The binder covered a surface of a MepB family protein from Flavobacterium sp. that was made up largely of loops and strands. Hydrophobic side chains lay there among polar and charged ones, including several lysines. The binder itself was a helical miniprotein of 84 residues.

Target sequence: MTFQELEKTSSLVFEKLDLKIRNLIIEKESQEYCAAQFELNNSKIIFRKSKITPTKIGQFVTLWKRIDEKPIQPFSSTDDFDFVIINCETPIHFGQFVFPKTILKEKEYLQSQSKKGKLGFRVYPSWNKTENKQAQQTQNWQLNYFIETPISILKAQSLYSKNL

Starting binder sequence: MNVGEILKEAGASDETVLEYLKKFFKEERYEEVIDILEVFDHLHSEIVKSLARENGVKEARDFADLFPDLLSEEVEEYLEKLEQ

A model of the two together, with the target as the first chain:
């Protein structure tokens, strides 16, 4: 449930950084990914929790919007958000990616004039042992934005620096 | 229960699942495509290859660019061979 996921995240991460959720919107769609939008101090956040799928390494997450009753589409580089937070969990691990919009644009996950963007993607937490080349390349850049709990305050502050 | 879970519980064959993926993609019912891809993650390479054979490489790339994590090195090599 999205409220419970956000409470856990606040206890393990946000409160330790003096970050407070404001203007929370629980999305009606994508609730299986704990889809929410909110502000952390002055930054606008898109929040998701990724899922483990049956056979592939890594965790699967959706990242899309719907305007009116049209087909779903990727978020745009011009949409009004600062970060995407992706929680990741196994029975023995908990962590999150804190992706600034700029890296998602650079990696072509966002819709722009030249790129269609993606409706979701796979993330590779630090506890994944990736073996194929594409997954290794993806994990390598993603881990720059990853924190595992108990968090390192210094790394977490660096990732959330625009919010502090 | 979403369509991916329904297909799994019904014991749908891989061929049947691939046909639903193509149907929902054509109908722009992308949330159903995602639901199926989440459950049938062993089909991620084959859906792209199947689209390339049936509908051409451009459509396969459009699909792979839009949905999560479908362009492995193997799939990319397959598509490049078809473009030659």
């Amino acid at each position: 449930m999205t409220f419970q996921e956000l409470e856990k995240t606040s206890s393990l991460v946000f409160e330790k950084l003096d970050l407070k959720i404001r203007n929370l919107i629980i999305e009606k769609e994508s609730q299986e990914y704990c889809a929410a939008q909110f502000e952390l101090n002055n930054s606008k956040i898109i929040f998701r929790k990724s899922k483990i799928t049956p056979t592939k390494i890594g965790q699967f997450v959706t990242l899309w919007k719907r305007i009116d009753e049209k087909p779903i589409q990727p978020f745009s580089s011009t949409d009004d958000f600062d970060f995407v937070i992706i929680n990741c969990e196994t029975p023995i691990h908990f962590g999150q990616f804190v992706f600034p919009k700029t890296i998602l644009k650079e990696k072509e996950y966002l819709q722009s004039q030249s790129k269609k963007g993606k409706l979701g993607f796979r993330v590779y937490p630090s506890w994944n042992k990736t073996e194929n080349k594409q997954a290794q390349q993806t994990q390598n850049w993603q881990l720059n934005y990853f924190i595992e709990t108990p968090i390192s305050i210094l790394k977490a502050q660096s990732l959330y620096s625009k919010n502090l | 229960m979403n369509v991916g879970e329904i297909l799994k519980e019904a014991g749908a064959s891989d061929e049947t699942v691939l046909e639903y993926l193509k149907k929902f993609f054509k109908e722009e019912r992308y949330e159903e495509v995602i639901d199926i891809l989440e459950v049938f993650d062993h089909l991620h390479s084959e859906i792209v290859k199947s689209l390339a054979r049936e509908n051409g490489v451009k459509e396969a790339r459009d699909f792979a660019d839009l949905f999560p994590d479908l362009l492995s090195e193997e799939v990319e090599e397959y598509l490049e061979k078809l473009e030659q």

Every effect described here rests on a computer's assessment of a predicted complex, so neither the structures nor the outcomes were measured. Each mutant was made from, and compared with, the best design at that point, called the parent sequence.

## Mutant 1: H44W

His44, in helix 4 of the binder, lay against the target's Lys56 and formed a hydrogen bond with it. The H44W mutant, modelled in complex with the target, was seemingly no different as a binder, and the parent sequence was retained.

Trp44 lost the hydrogen bond but still rested on Lys56, and its larger ring also reached the target's Phe60. The added packing may have offset the lost polar contact.

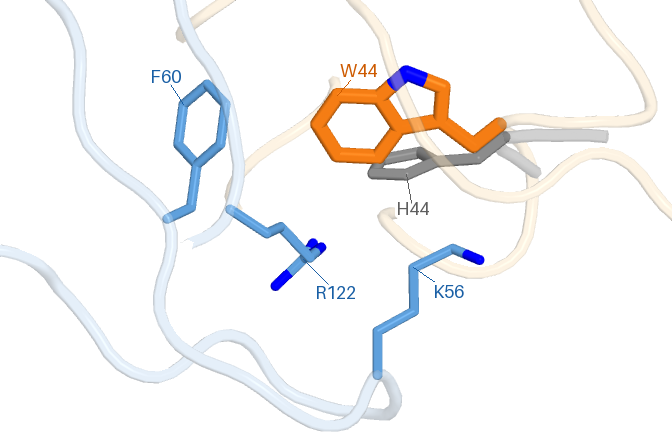
Close-up of H44W with target Lys56, Phe60 and Arg122, showing the old side chain in gray, the new one in orange and the target's residues in blue. Each close-up shows one of several predicted models, with close polar atoms joined by dashes; the text goes by what most predictions agree on, which may be fewer bonds.

## Mutant 2: E28H

Glu28 sat in a binder loop, touching the target's Pro71. Compared with the parent sequence, E28H was predicted to preserve affinity, and it was not adopted.

His28 touched the same proline. A proline ring offers no charged partner, which may explain why removing the negative charge mattered so little.

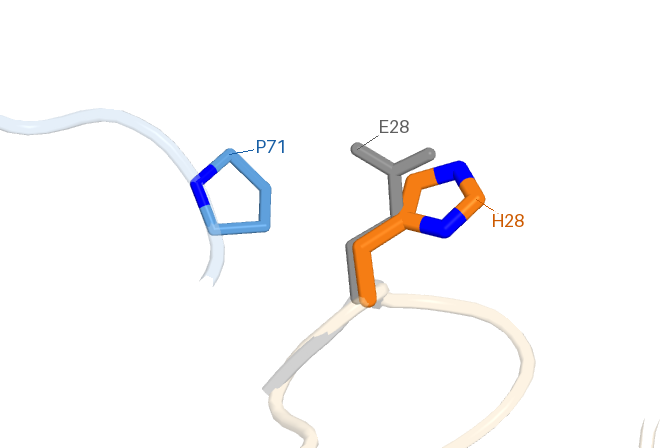
Close-up of E28H with target Pro71.

## Mutant 3: L66I

Leu66, in binder helix 5, packed against the target's Pro74 and Leu119 and shared a main-chain hydrogen bond with Leu119. The L66I mutant was predicted to bind about as well as the parent sequence, which stayed in place.

Ile66 kept all these contacts. The two isomers differ in branching but offer similar nonpolar bulk, and either apparently suited this patch.

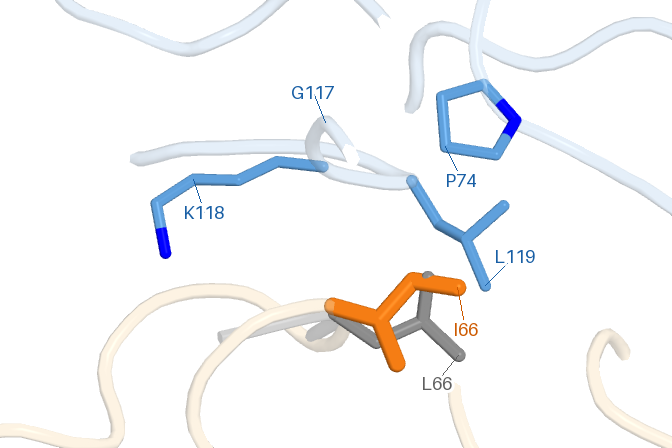
Close-up of L66I with target Pro74, Gly117, Lys118 and Leu119.

## Mutant 4: H42D and S72T

Both substitutions fell in binder loops, where His42 only grazed the target's Thr55 and Ser72 had no consistent partner. Computed engagement of the target was comparable to that of the parent sequence, and neither change was kept.

Asp42 still only grazed Thr55, while Thr72 brushed the target's Gln134. Both positions probably lay too near the rim of the interface for these changes to matter.

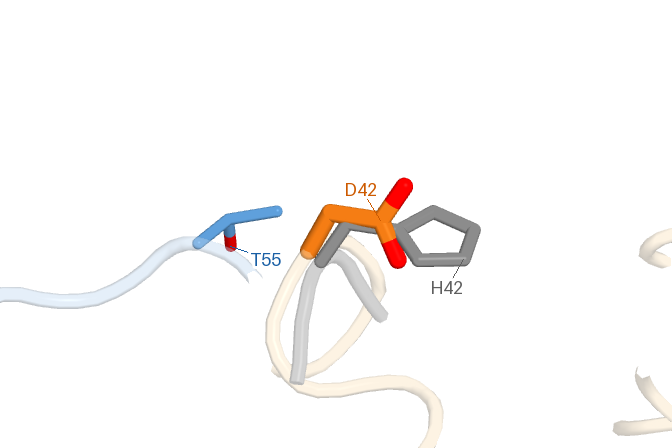
Close-up of H42D with target Thr55.

## Mutant 5: I34K

Ile34 projected from binder helix 3 onto the target's Phe60, Thr62 and Leu119. When I34K was modelled, the complex was severely destabilized, and the substitution was rejected.

The mutant could not be placed reliably on the target, so its contacts could not be read. A likely cause was the cost of bringing a charged amino group, which prefers water, into a largely nonpolar site.

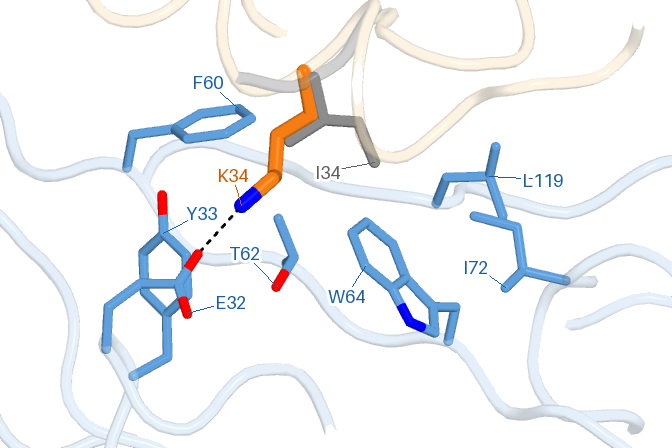
Close-up of I34K with target Glu32, Tyr33, Phe60, Thr62, Trp64, Ile72 and Leu119.

## Mutant 6: I34F and D69E

I34F put an aromatic ring in place of the isoleucine that met the target's Phe60, Thr62 and Leu119. D69E lengthened a binder loop residue that formed salt bridges with the target's Lys56 and Arg122, packed on Arg122, and hydrogen-bonded to Lys56 through its own main chain. In the model, this mutant appeared to be a much weaker binder than the parent sequence, and it was discarded.

Phe34 touched the same three residues. Glu69 kept both salt bridges and leaned on Lys56 and the target's Phe60, but lost the main-chain bond and the packing on Arg122. Either larger side chain may have strained a close fit, and their effects could not be separated.

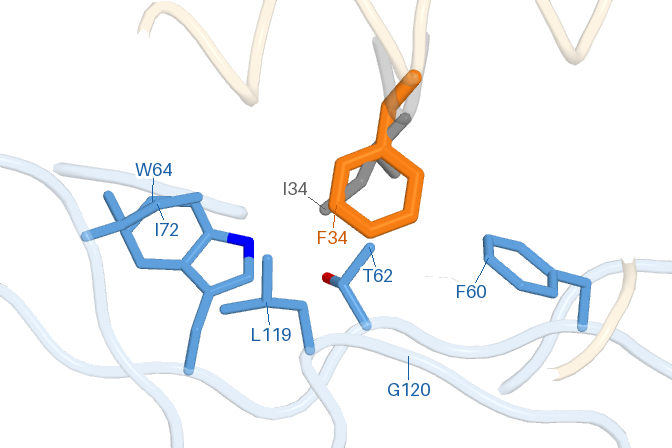
Close-up of I34F with target Phe60, Thr62, Trp64, Ile72, Leu119 and Gly120.

## Mutant 7: H44F

H44F placed a purely nonpolar ring where the binder's histidine had packed against, and hydrogen-bonded to, the target's Lys56. It was predicted to reduce affinity relative to the parent sequence and was not carried forward.

Phe44 still touched Lys56 but lacked the hydrogen bond, and the binder's Asp69 also lost its main-chain bond to that lysine. Tryptophan had given up the histidine's bond too, but had gained Phe60 on the target. Phenylalanine seemed to bring no such compensation.

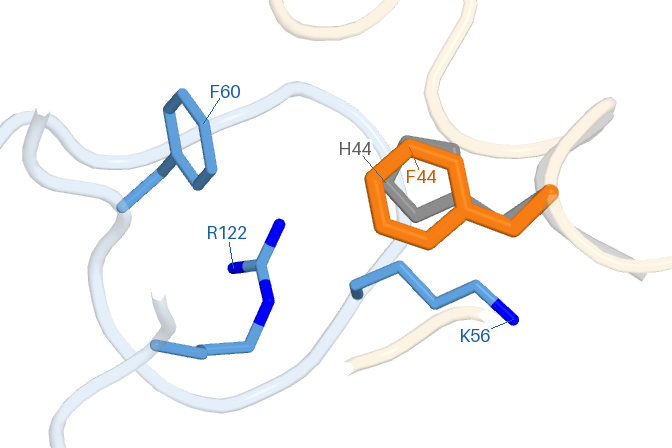
Close-up of H44F with target Lys56, Phe60 and Arg122.

## Mutant 8: E28S and I34V

These substitutions shortened two binder side chains: Glu28, beside the target's Pro71, and Ile34, on its Phe60, Thr62 and Leu119. The mutant was predicted to bind less well than the parent sequence and was set aside.

Ser28 still met Pro71, whereas Val34 reached only Phe60. Valine is one carbon smaller than isoleucine and may have underfilled the site. That seemed the likelier cause, since position 28 had tolerated histidine, but neither substitution was tested alone.

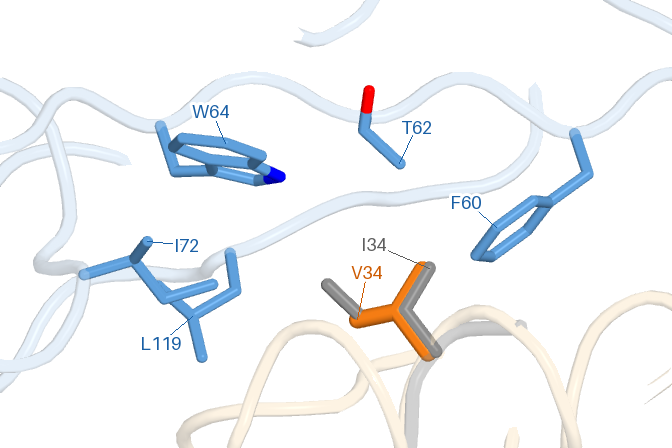
Close-up of I34V with target Phe60, Thr62, Trp64, Ile72 and Leu119.

## Mutant 9: F67I and P68A

In the loop after binder helix 5, Phe67 rested on the target's Leu119, and Pro68 on its Phe60, Gly120 and Phe121. With F67I and P68A together, computed engagement fell far below that of the parent sequence, and both were dropped.

The binder took up a different position on the target, and neither new residue held a lasting contact. The pair removed nonpolar surface along with proline's restraint on the main chain, so the loop may have lost both its fit and its shape. The share due to each was unknown.

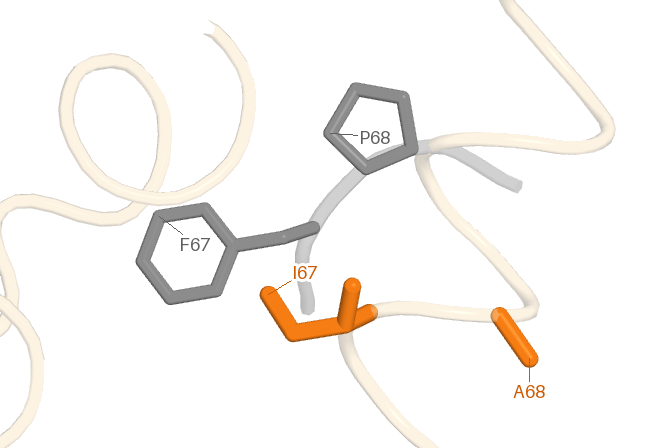
Close-up of F67I and P68A, with the two binders superimposed and no target residues drawn.

## Mutant 10: E38D

Glu38, in binder helix 3, formed a salt bridge with the target's Lys51 and a hydrogen bond with its Tyr33. It also packed on the target's Lys51 and Phe60, close to the like charge of its Glu32. Modelling E38D gave a greatly destabilized complex, so the parent sequence stood.

Asp38 retained the salt bridge, the Phe60 contact and the unfavorable neighbor, but lost the bond to Tyr33 and the packing on Lys51. Charge alone was apparently insufficient: glutamate's extra methylene probably let one side chain reach both polar partners.

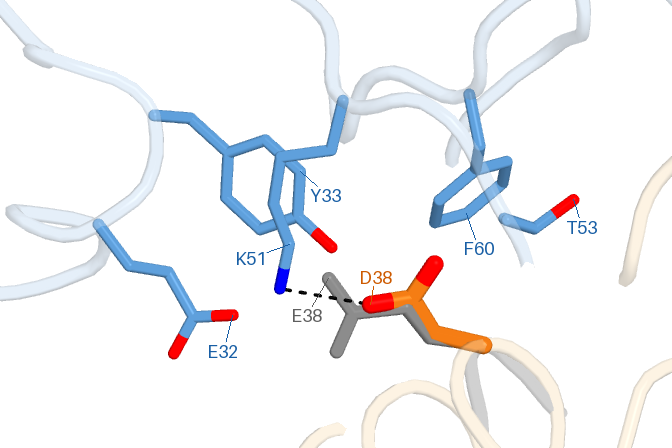
Close-up of E38D with target Glu32, Tyr33, Lys51, Thr53 and Phe60.

## Mutant 11: I34K and D41I

Here lysine replaced the binder's Ile34, over the target's Phe60, Thr62 and Leu119, and isoleucine replaced Asp41. That binder loop residue nestled against the target's Thr53 to Lys56, hydrogen-bonding to both threonines and to the main chain of Thr55 and Lys56. The mutant was seemingly a far weaker binder when modelled, and it was rejected.

No dependable arrangement of the complex emerged. An isoleucine side chain cannot make the aspartate's hydrogen bonds, but I34K alone had already had a similar effect, so the cost of D41I remained unknown.

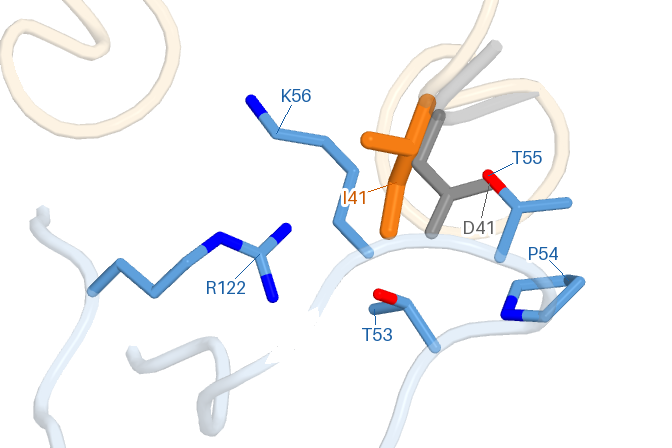
Close-up of D41I with target Thr53, Pro54, Thr55, Lys56 and Arg122, the mutant superimposed on the parent.

## Mutant 12: D35L

Asp35, in binder helix 3, placed its negative charge near that of the target's Glu32. Compared with the parent sequence, D35L was predicted to enhance affinity, and this mutant became the new parent.

Leu35 made only a glancing contact with Glu32, so the benefit probably came from relieving repulsion rather than from packing. Leucine also favors helices more than aspartate does. Several other contacts shifted, including the loss of the binder's Ile34 from the target's Leu119, but similar shifts had accompanied the neutral E28H and did not explain the gain.

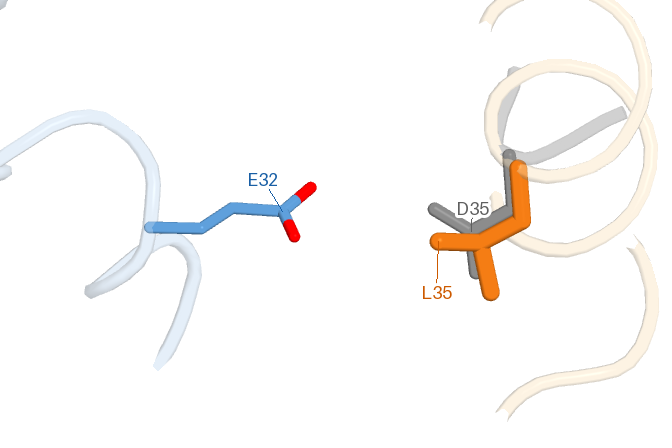
Close-up of D35L with target Glu32.

## Mutant 13: L21M and L66Y

Leu21, in binder helix 2, had no regular contact with the target. The binder's Leu66 lay on the target's Pro74 and Leu119, with a main-chain bond to the latter. The double mutant was predicted to bind better than its D35L parent, and both substitutions were carried forward.

Met21 likewise stayed clear of the target. Tyr66 kept the leucine's contacts, extended to the target's Lys116 and added a main-chain hydrogen bond with its Gly120. Nearby, the binder's Asp62 gained a main-chain bond to Lys116. The ring's greater reach, which isoleucine had lacked, offered a plausible explanation, although a contribution from L21M could not be excluded.

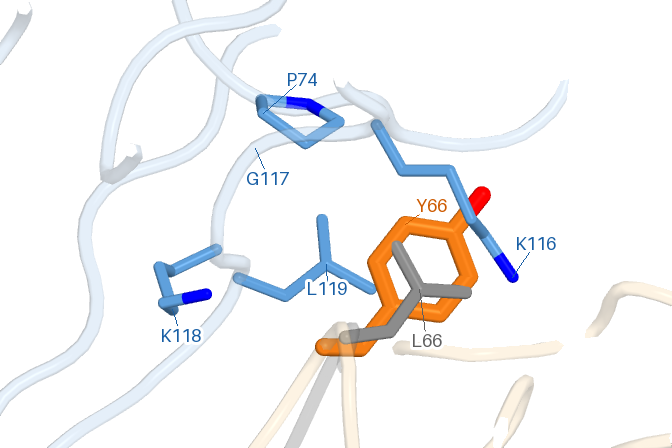
Close-up of L66Y with target Pro74, Lys116, Gly117, Lys118 and Leu119.

## Mutant 14: E28D and D65N

The binder's Glu28 still touched the target's Pro71. Asp65, in binder helix 5, lay against the target's Lys116 and used its main chain to hydrogen-bond with Lys118. Computed engagement with E28D and D65N was close to that of the parent sequence, which was kept.

Asp28 stayed on Pro71. Asn65 preserved the bond to Lys118 and gained one to the main chain of the target's Gly117, while binder residues 62, 65 and 66 each gave up a contact with Lys116. The gains and losses may have roughly cancelled.

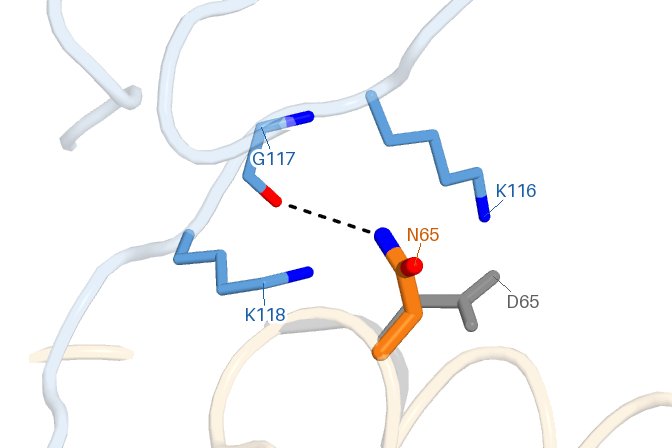
Close-up of D65N with target Lys116, Gly117 and Lys118.

## Mutant 15: I34Q and D69A

In this parent, the binder's Ile34 packed on the target's Phe60 and Thr62, and Asp69 paired with its Lys56 and Arg122. When I34Q and D69A were modelled together, the complex was strongly destabilized, and neither was adopted.

Gln34 kept both contacts and added a hydrogen bond to the target's Trp64. Ala69 still touched Arg122 but lost both salt bridges and the main-chain bond to Lys56. The missing charge pairs, a polar amide in a nonpolar site, or both could have been responsible.

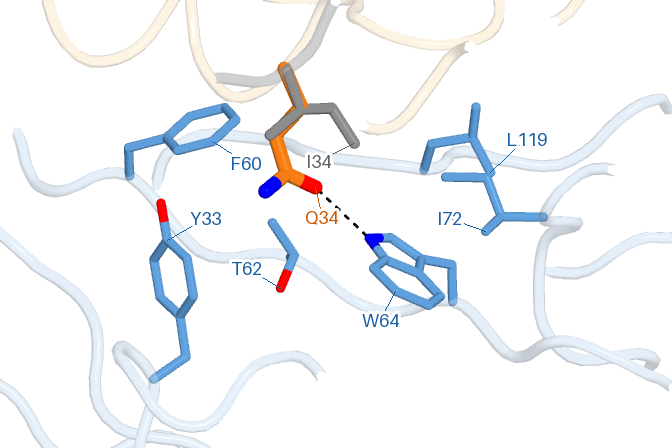
Close-up of I34Q with target Tyr33, Phe60, Thr62, Trp64, Ile72 and Leu119.

## The resulting design

The best design overall was mutant 13, carrying L21M, D35L and L66Y. Its interface was modelled with confidence, and it was predicted to bind better than the starting design.

Final binder sequence: MNVGEILKEAGASDETVLEYMKKFFKEERYEEVILILEVFDHLHSEIVKSLARENGVKEARDFADYFPDLLSEEVEEYLEKLEQ

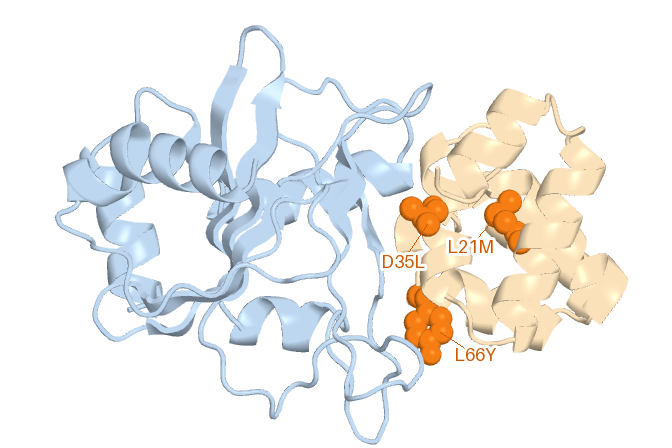
The whole final complex, with the target in pale blue, the binder in pale orange and the side chains that differ from the start as orange spheres.

## What the predictions favored

The predictions favored a closely fitted nonpolar center. Isoleucine was preferred at binder position 34, over the target's Phe60 and Thr62, and every mutant that replaced it fared worse, although only lysine was tested alone. The binder's Phe67 and Pro68 were best left in place against the target's Leu119 to Phe121. Position 66 accepted leucine or isoleucine, while tyrosine, introduced with Met21, reached further and belonged to the best design.

Around this center, the models favored acids that met specific partners. Position 38 needed the length of glutamate to join the target's Lys51 and Tyr33. Asp69 bridged the target's Lys56 and Arg122, and Asp41 bonded to its Thr53 to Lys56 loop, though neither aspartate was changed in isolation. At position 44, histidine or tryptophan suited the target's Lys56, while binder positions 28, 42, 65 and 72 tolerated the changes tried.

The features to avoid, by these predictions, were lysine at binder position 34, a shortened acid at 38, phenylalanine at 44, and a negative charge at 35, where uncharged leucine was the better neighbor for the target's Glu32.